Scientist: How does a small helical binder grip a mostly helical surface that mixes valines, prolines and alanines with charged side chains? The target is a cell wall biosynthesis glycosyltransferase from an unclassified Phylenobacterium, possibly just one domain of it.

Target: MISVVIPAAQAVRDLAGLLPALVPAVVSGLVREAILVDPAPDGAMLAICEDSGAGLASDLASALERARGELILALPPALRLRPGWEESLRRHLESGGGPALVCAAPPSLIERLTGPRLAGVLLPADRARERKPADLAGLRRRLGRAALLT

Starting binder: HEEEKEEIERALNNFLDDFAENYEHFVKRYPHDPEKRRQFIEEFIRQARVFLRYLREASHHHDHDHDHDHEEEEEDELIEEILERLYRRLRRR

Modelled complex:
């Protein structure tokens, strides 16, 4: 089961585009929870958590500590997941797949050289908690070589 | 403002189009499971409430000086409208 973790500070508009894409994964049982990270949530953020049922944490490390999933999927709020992303992820896990980057589309030629600009980071929860990561970029850098899922 | 209303309608249409596509993919995975379809619609309603909050923040609508019962009734009416729009999209597909 996966815990989704989203750095959501100042990203309320982006959440309206990201959270709906999680619905198939939640209903199918792939994702057990979503936790939003915002150190200074305003009324709009608090209402989003209440309306969506998402948890709220003050920083990434705290979100990872409270996460109940065996796997973490950390998503940048601007990532736009295409229909079927959850099935690609399920197939990856069923094949015994390890850490991965979850991408919106096949990478362009430039992105093949530099890596995708926006990607979700999938890794074991225990590994994610190590060294108390400060942000998503730091967490992504810890993956090294990883599968790319679209 | 007319330009602002146009942006809001575009955002609503995009939300509904994306959701209809997700629903179609989901139903194909579980073609004989009405409970999963029900759960999907229940989650859609949650996301529609989040989307309505985003629209109210973006539209600069005057905050109603009504009690909470009136605000909840307006939200429920808007949810029903969103569901009707979703249903029409699903018929076209």
């Amino acid at each position: 089961m996966i815990s989704v973790v989203i750095p959501a500070a100042q990203a309320v508009r982006d959440l309206a585009g990201l959270l709906p894409a999680l619905v198939p994964a939640v209903v199918s049982g792939l994702v057990r929870e979503a936790i939003l990270v915002d150190p200074a949530p305003d009324g709009a953020m608090l209402a989003i958590c209440e309306d969506s049922g998402a948890g709220l944490a003050s920083d990434l490390a705290s979100a990872l500590e409270r996460a109940r999933g065996e796997l973490i999927l950390a998503l940048p709020p601007a990532l736009r997941l295409r229909p079927g992303w959850e099935e690609s992820l399920r197939r990856h896990l069923e094949s015994g797949g390890g850490p991965a980057l979850v991408c919106a589309a096949p990478p362009s030629l430039i992105e093949r050289l530099t890596g995708p600009r926006l990607a979700g980071v999938l890794l074991p929860a225990d590994r994610a908690r190590e060294r108390k990561p400060a942000d998503l970029a730091g967490l992504r850098r810890r993956l090294g070589r990883a599968a790319l899922l679209t | 403002h007319e330009e602002e209303k146009e942006e809001i309608e575009r955002a609503l249409n995009n939300f509904l189009d994306d959701f209809a596509e997700n629903y179609e993919h989901f139903v194909k995975r579980y073609p004989h499971d009405p409970e999963k379809r029900r759960q999907f619609i229940e989650e859609f309603i949650r996301q529609a409430r989040v989307f309505l909050r985003y629209l109210r923040e973006a539209s600069h609508h005057h905050d109603h000086d009504h009690d909470h019962d009136h605000e909840e009734e307006e939200e429920d009416e808007l949810i029903e409208e969103i569901l009707e729009r979703l249903y029409r999209r699903l018929r076209r597909r």

Colleague: Greasy groups need cover from water, while polar groups need water or a partner. All structures and binding outcomes here are computed, not measured.

Scientist: The first step is Arg29Gln, in the binder's first helix. Arg29 forms a salt bridge with target Glu87 but lies near target Arg90. What happens to affinity?

Colleague: Predicted affinity holds steady, so we keep the start as the working design. Glutamine only grazes those residues and target Glu86. Losing an attraction and a repulsion together may even out.

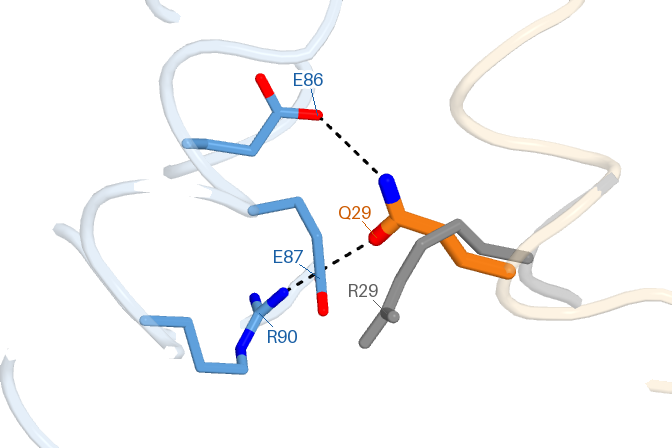
Arg29Gln beside target Glu86, Glu87 and Arg90, with the old side chain gray, the new one orange and target residues blue. The close-ups each come from a single predicted structure, whose polar contacts are dashed; some don't hold up in repeat predictions, and the text doesn't count them.

Scientist: Glu21, in the same helix, rests on target Pro83. Is Glu21Ala good or bad for binding?

Colleague: Neither, by prediction, and it is not kept. The variant has no reliable pose to explain why.

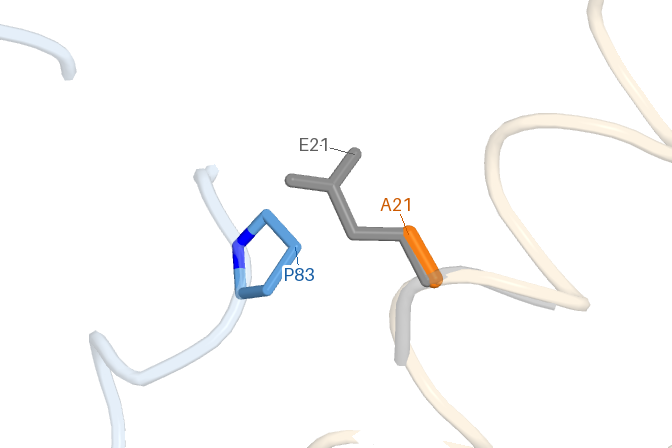
Glu21Ala near target Pro83.

Scientist: Phe51, in the second helix, just brushes target Ala16. After Phe51Arg, how well does the binder bind?

Colleague: Probably less well, the model says, so Phe51 stays. The pose is uncertain, but the ring may support the binder's own packing, a job that suits a charged group poorly.

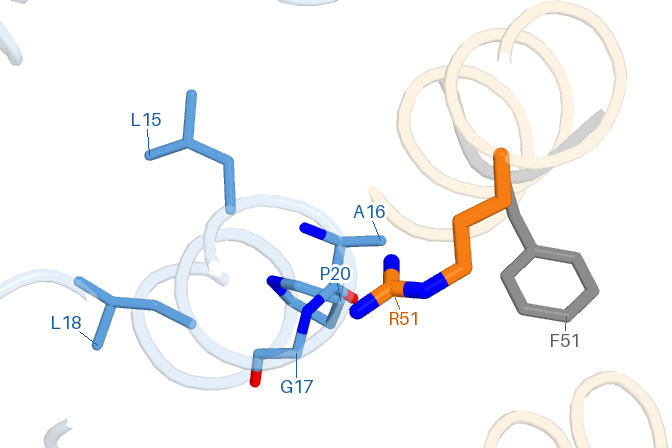
Phe51Arg, laid onto the earlier design's pose, with target Leu15, Ala16, Gly17, Leu18 and Pro20.

Scientist: Take Glu21Gln + Phe40Leu, where second-helix Phe40 lies against target Val23 and Pro24. Would binding remain the same?

Colleague: No, it is predicted to decrease, and the pair is dropped. The new contacts are unclear. Since position 21 tolerates alanine, I suspect leucine covers less than the ring does, but neither change is isolated.

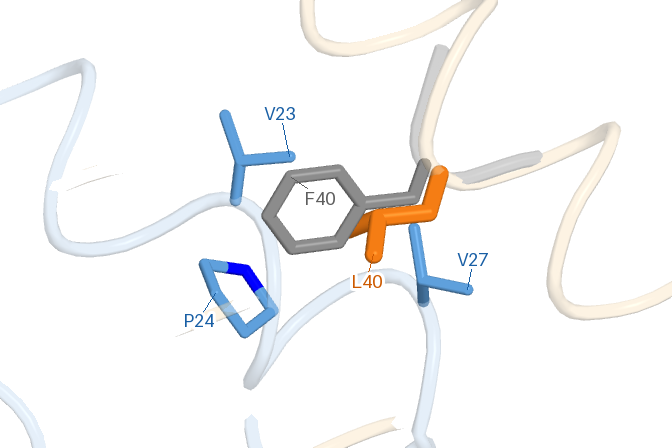
Phe40Leu with target Val23, Pro24 and Val27.

Scientist: Binder Tyr30, in a loop, touches target Ser28, and second-helix Glu43 touches target Val23 and Val27. Is Tyr30Arg + Glu43Asn neutral?

Colleague: No, it's computed to be detrimental, so both are discarded. Without a dependable pose I can't divide the blame, though short, polar asparagine seems a poor partner for valines.

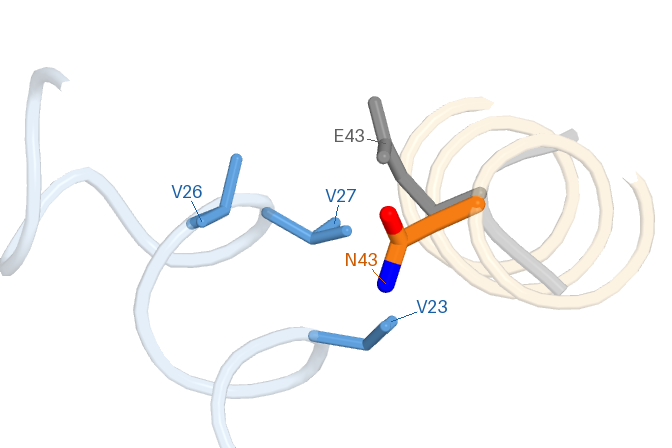
Glu43Asn, laid onto the earlier design's pose, with target Val23, Val26 and Val27.

Scientist: Lys36, early in the second helix, skims target Val27. Would Lys36Tyr bind more weakly or more strongly?

Colleague: More weakly, the prediction suggests, so lysine stays. No trustworthy pose emerges; perhaps a rigid ring fits this edge less easily than a flexible chain.

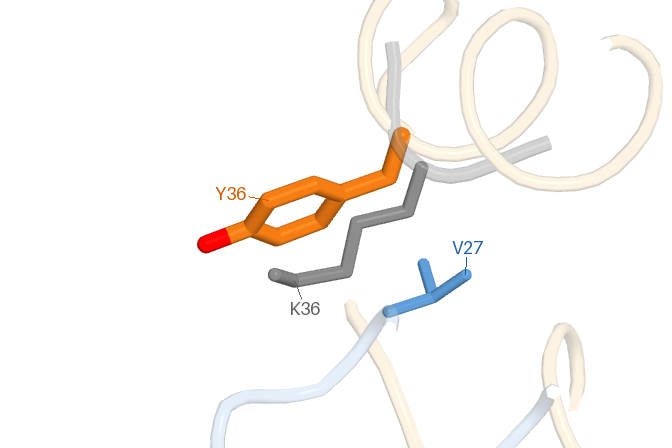
Lys36Tyr near target Val27.

Scientist: First-helix Phe26 sits on target Pro24 and Val27. What does Phe26Leu do to affinity?

Colleague: Predicted affinity falls, and Phe26 remains. Leucine's placement is uncertain, but greasiness alone seems insufficient. The flat ring may be what spans both target residues.

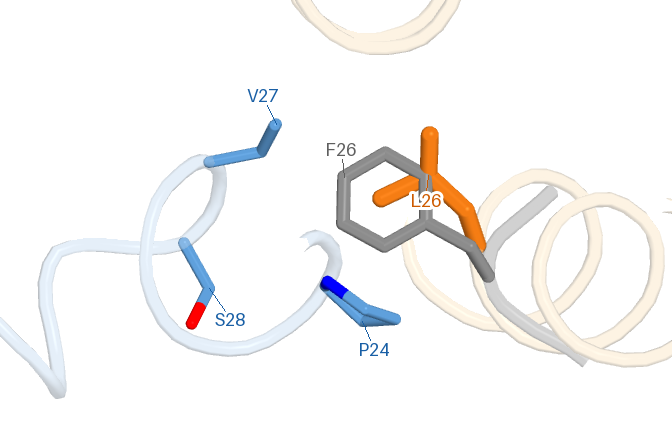
Phe26Leu with target Pro24, Val27 and Ser28.

Scientist: One turn earlier, binder Asn22 touches target Pro24 and Pro83. Good or bad for binding: Asn22His?

Colleague: Good, in the model, and it enters the working design. Histidine keeps both prolines, adds target Ala21 and hydrogen-bonds to the backbone of target Leu81. A ring that both packs and bonds plausibly suits this meeting of helix and loop. Elsewhere, binder Glu43 loses touch with target Val27.

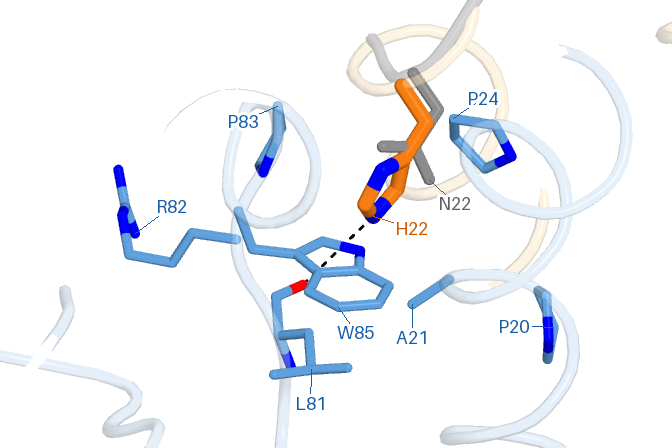
Asn22His among target Pro20, Ala21, Pro24, Leu81, Arg82, Pro83 and Trp85.

Scientist: Second-helix Gln47 now leans on target Leu19 and Pro20. How does the binder fare after Gln47Met?

Colleague: It is expected to bind better, so this carries forward. Methionine holds both contacts and reaches target Ser52. It probably offers similar reach without burying an amide against nonpolar neighbors.

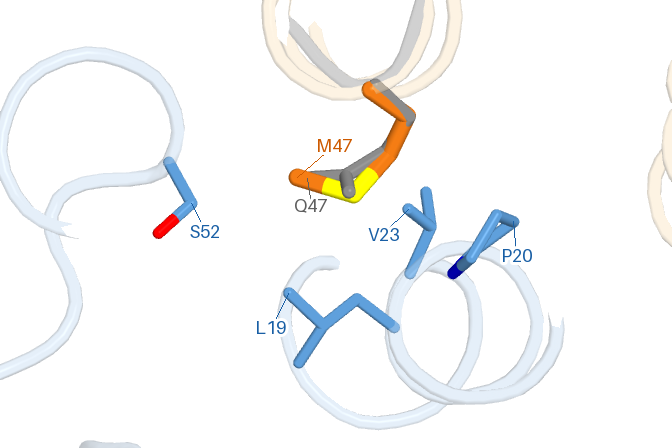
Gln47Met with target Leu19, Pro20, Val23 and Ser52.

Scientist: Binder Glu43 still touches target Val23. If Glu43Leu were the only difference from the working design, would binding stay the same?

Colleague: No, predicted binding increases, and we keep it. Leucine meets target Val23 and Val26, while binder Arg46 gains a hydrogen bond to the backbone of target Asp51. Replacing a carboxylate with hydrocarbon likely makes these valines easier to bury.

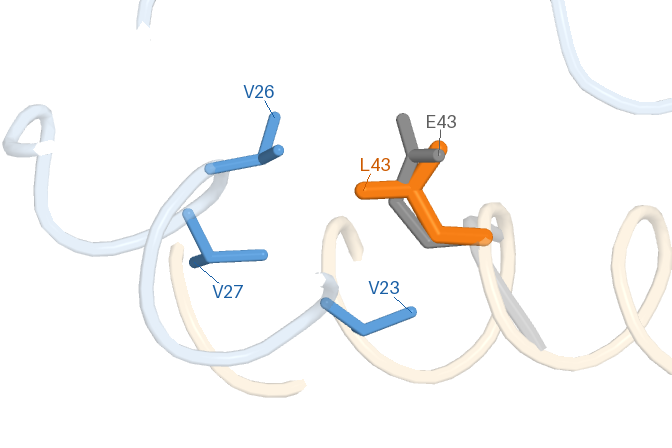
Glu43Leu with target Val23, Val26 and Val27.

Scientist: Binder Glu21 now only grazes target Pro83, and Phe26 still covers target Pro24 and Val27. Is Glu21Thr + Phe26Tyr neutral?

Colleague: No, it's predicted to be severely detrimental, and is rejected. Threonine packs against Pro83 and tyrosine keeps the ring's partners, so contacts don't explain it. Burying the new hydroxyl at 26 could be costly, but threonine may also be responsible.

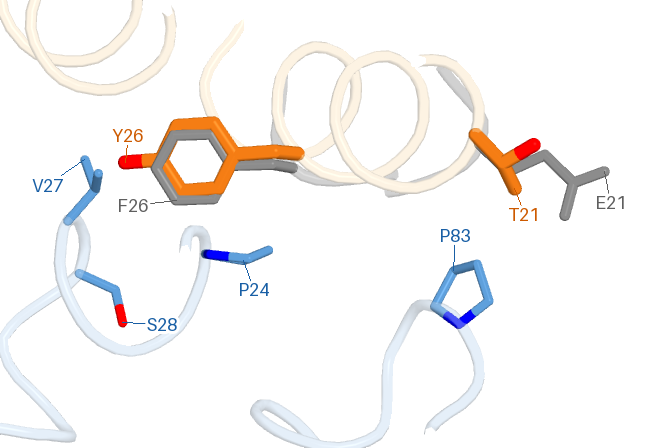
Phe26Tyr + Glu21Thr with target Pro24, Val27, Ser28 and Pro83.

Scientist: In the first helix, Phe15 rests on target Pro20 and Phe19 on target Val23. Would Phe15Gln + Phe19Ala bind more weakly or more strongly?

Colleague: More weakly, going by the model, so both rings stay. Glutamine shifts to target Ala16 and Gly17, and alanine scarcely reaches Pro20. Other contacts rearrange, with binder His22 leaving target Pro24 and binder Met47 leaving target Leu19. Removing both rings probably unsettles the nonpolar face.

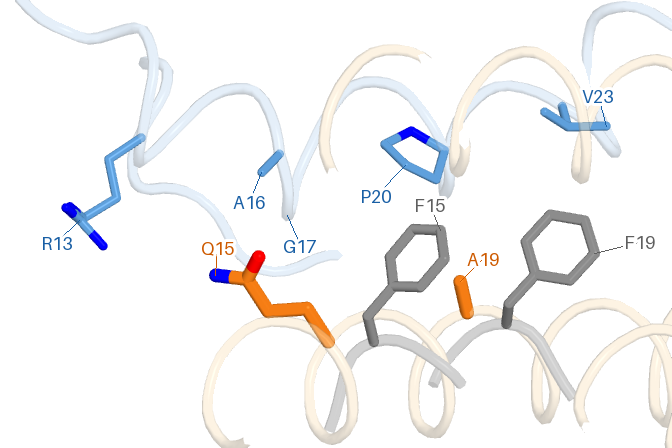
Phe15Gln + Phe19Ala with target Arg13, Ala16, Gly17, Pro20 and Val23.

Scientist: Arg29 still pairs with target Glu87. What happens to affinity with Arg29Gln in the current working design?

Colleague: Computed affinity holds steady again, and arginine stays. Glutamine touches Glu87 without the salt bridge, suggesting that this ion pair adds little.

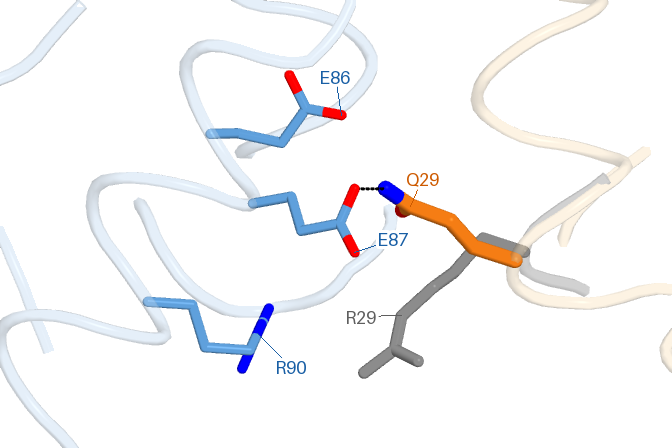
Arg29Gln beside target Glu86, Glu87 and Arg90.

Scientist: Arg88, in the binder's third helix, has no lasting target contact. Is Arg88Glu good or bad?

Colleague: Neither, as modelled, and it is not adopted. Binder His22 picks up target Arg82, but the glutamate makes no steady contact either, which may be why reversing the charge matters little.

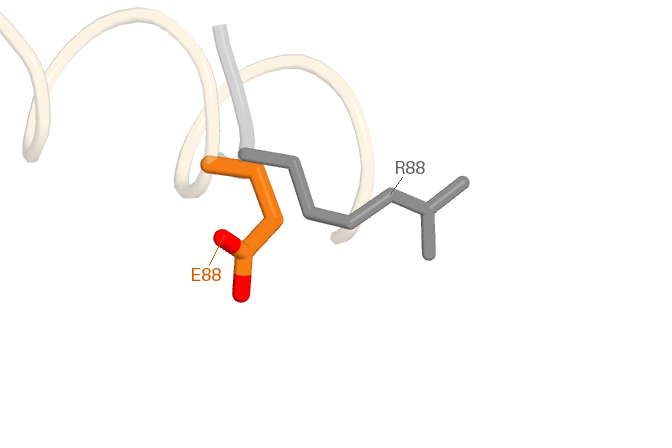
Arg88Glu, with no target residue close enough to be drawn.

Scientist: Binder Glu21 skims target Pro83, and second-helix Gln39 lies on target Val27. After Glu21Ala + Gln39Arg, how well does it bind?

Colleague: Probably better, by prediction, and both are kept. Each new residue has the same partner as before, so contacts offer no explanation. The pair makes the binder more positive, which might suit the site's acidic residues. Glu21Ala alone looks neutral in the starting design, hinting at arginine, but neither is isolated here.

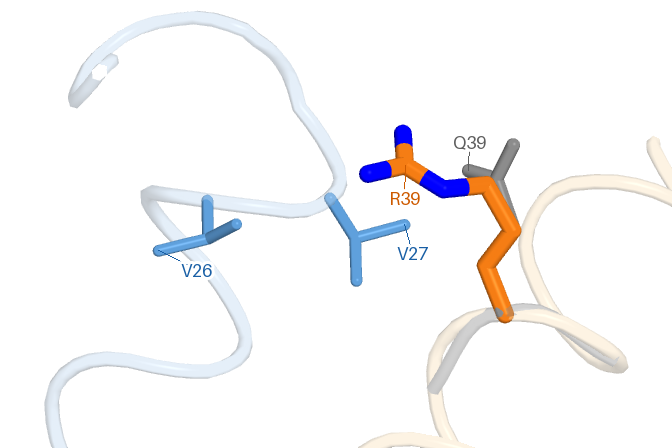
Gln39Arg with target Val26 and Val27.

Scientist: Which design is best overall?

Colleague: The one carrying Glu21Ala + Asn22His + Gln39Arg + Glu43Leu + Gln47Met. It is predicted to bind far better than the start, with a confidently modelled interface.

Final binder: HEEEKEEIERALNNFLDDFAAHYEHFVKRYPHDPEKRRRFIELFIRMARVFLRYLREASHHHDHDHDHDHEEEEEDELIEEILERLYRRLRRR

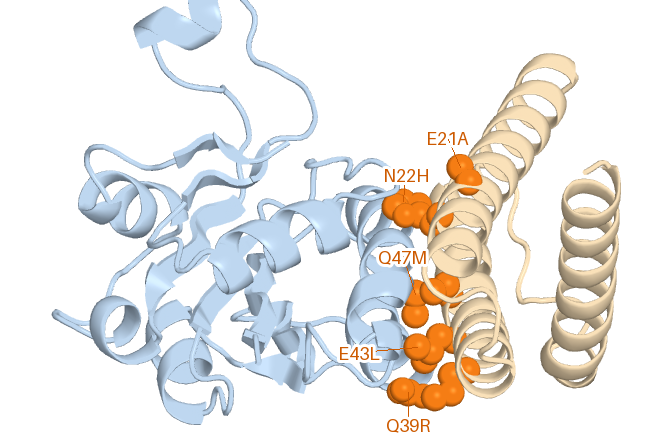
The whole final complex, with the target pale blue, the binder pale orange and side chains that differ from the start as orange spheres.

Scientist: So what does this target want from a binder?

Colleague: The predictions favor nonpolar cover for the target's helical stretch from Leu19 to Val27. That means phenylalanines at binder positions 15, 19, 26 and 40, though only 26 is probed alone, plus leucine at 43 and methionine at 47. At 22 they favor histidine, which packs between prolines and bonds to the target's backbone.

At the rim, they favor Lys36 over tyrosine and the Ala21 and Arg39 pairing. Binder Arg53 forms a modelled salt bridge with target Asp51, though its worth is untested, while the charges at 29 and 88 appear to matter little. They argue against shrinking the central rings, placing arginine at 51, leaving polar groups at 43 and 47, and combining Tyr26 with Thr21.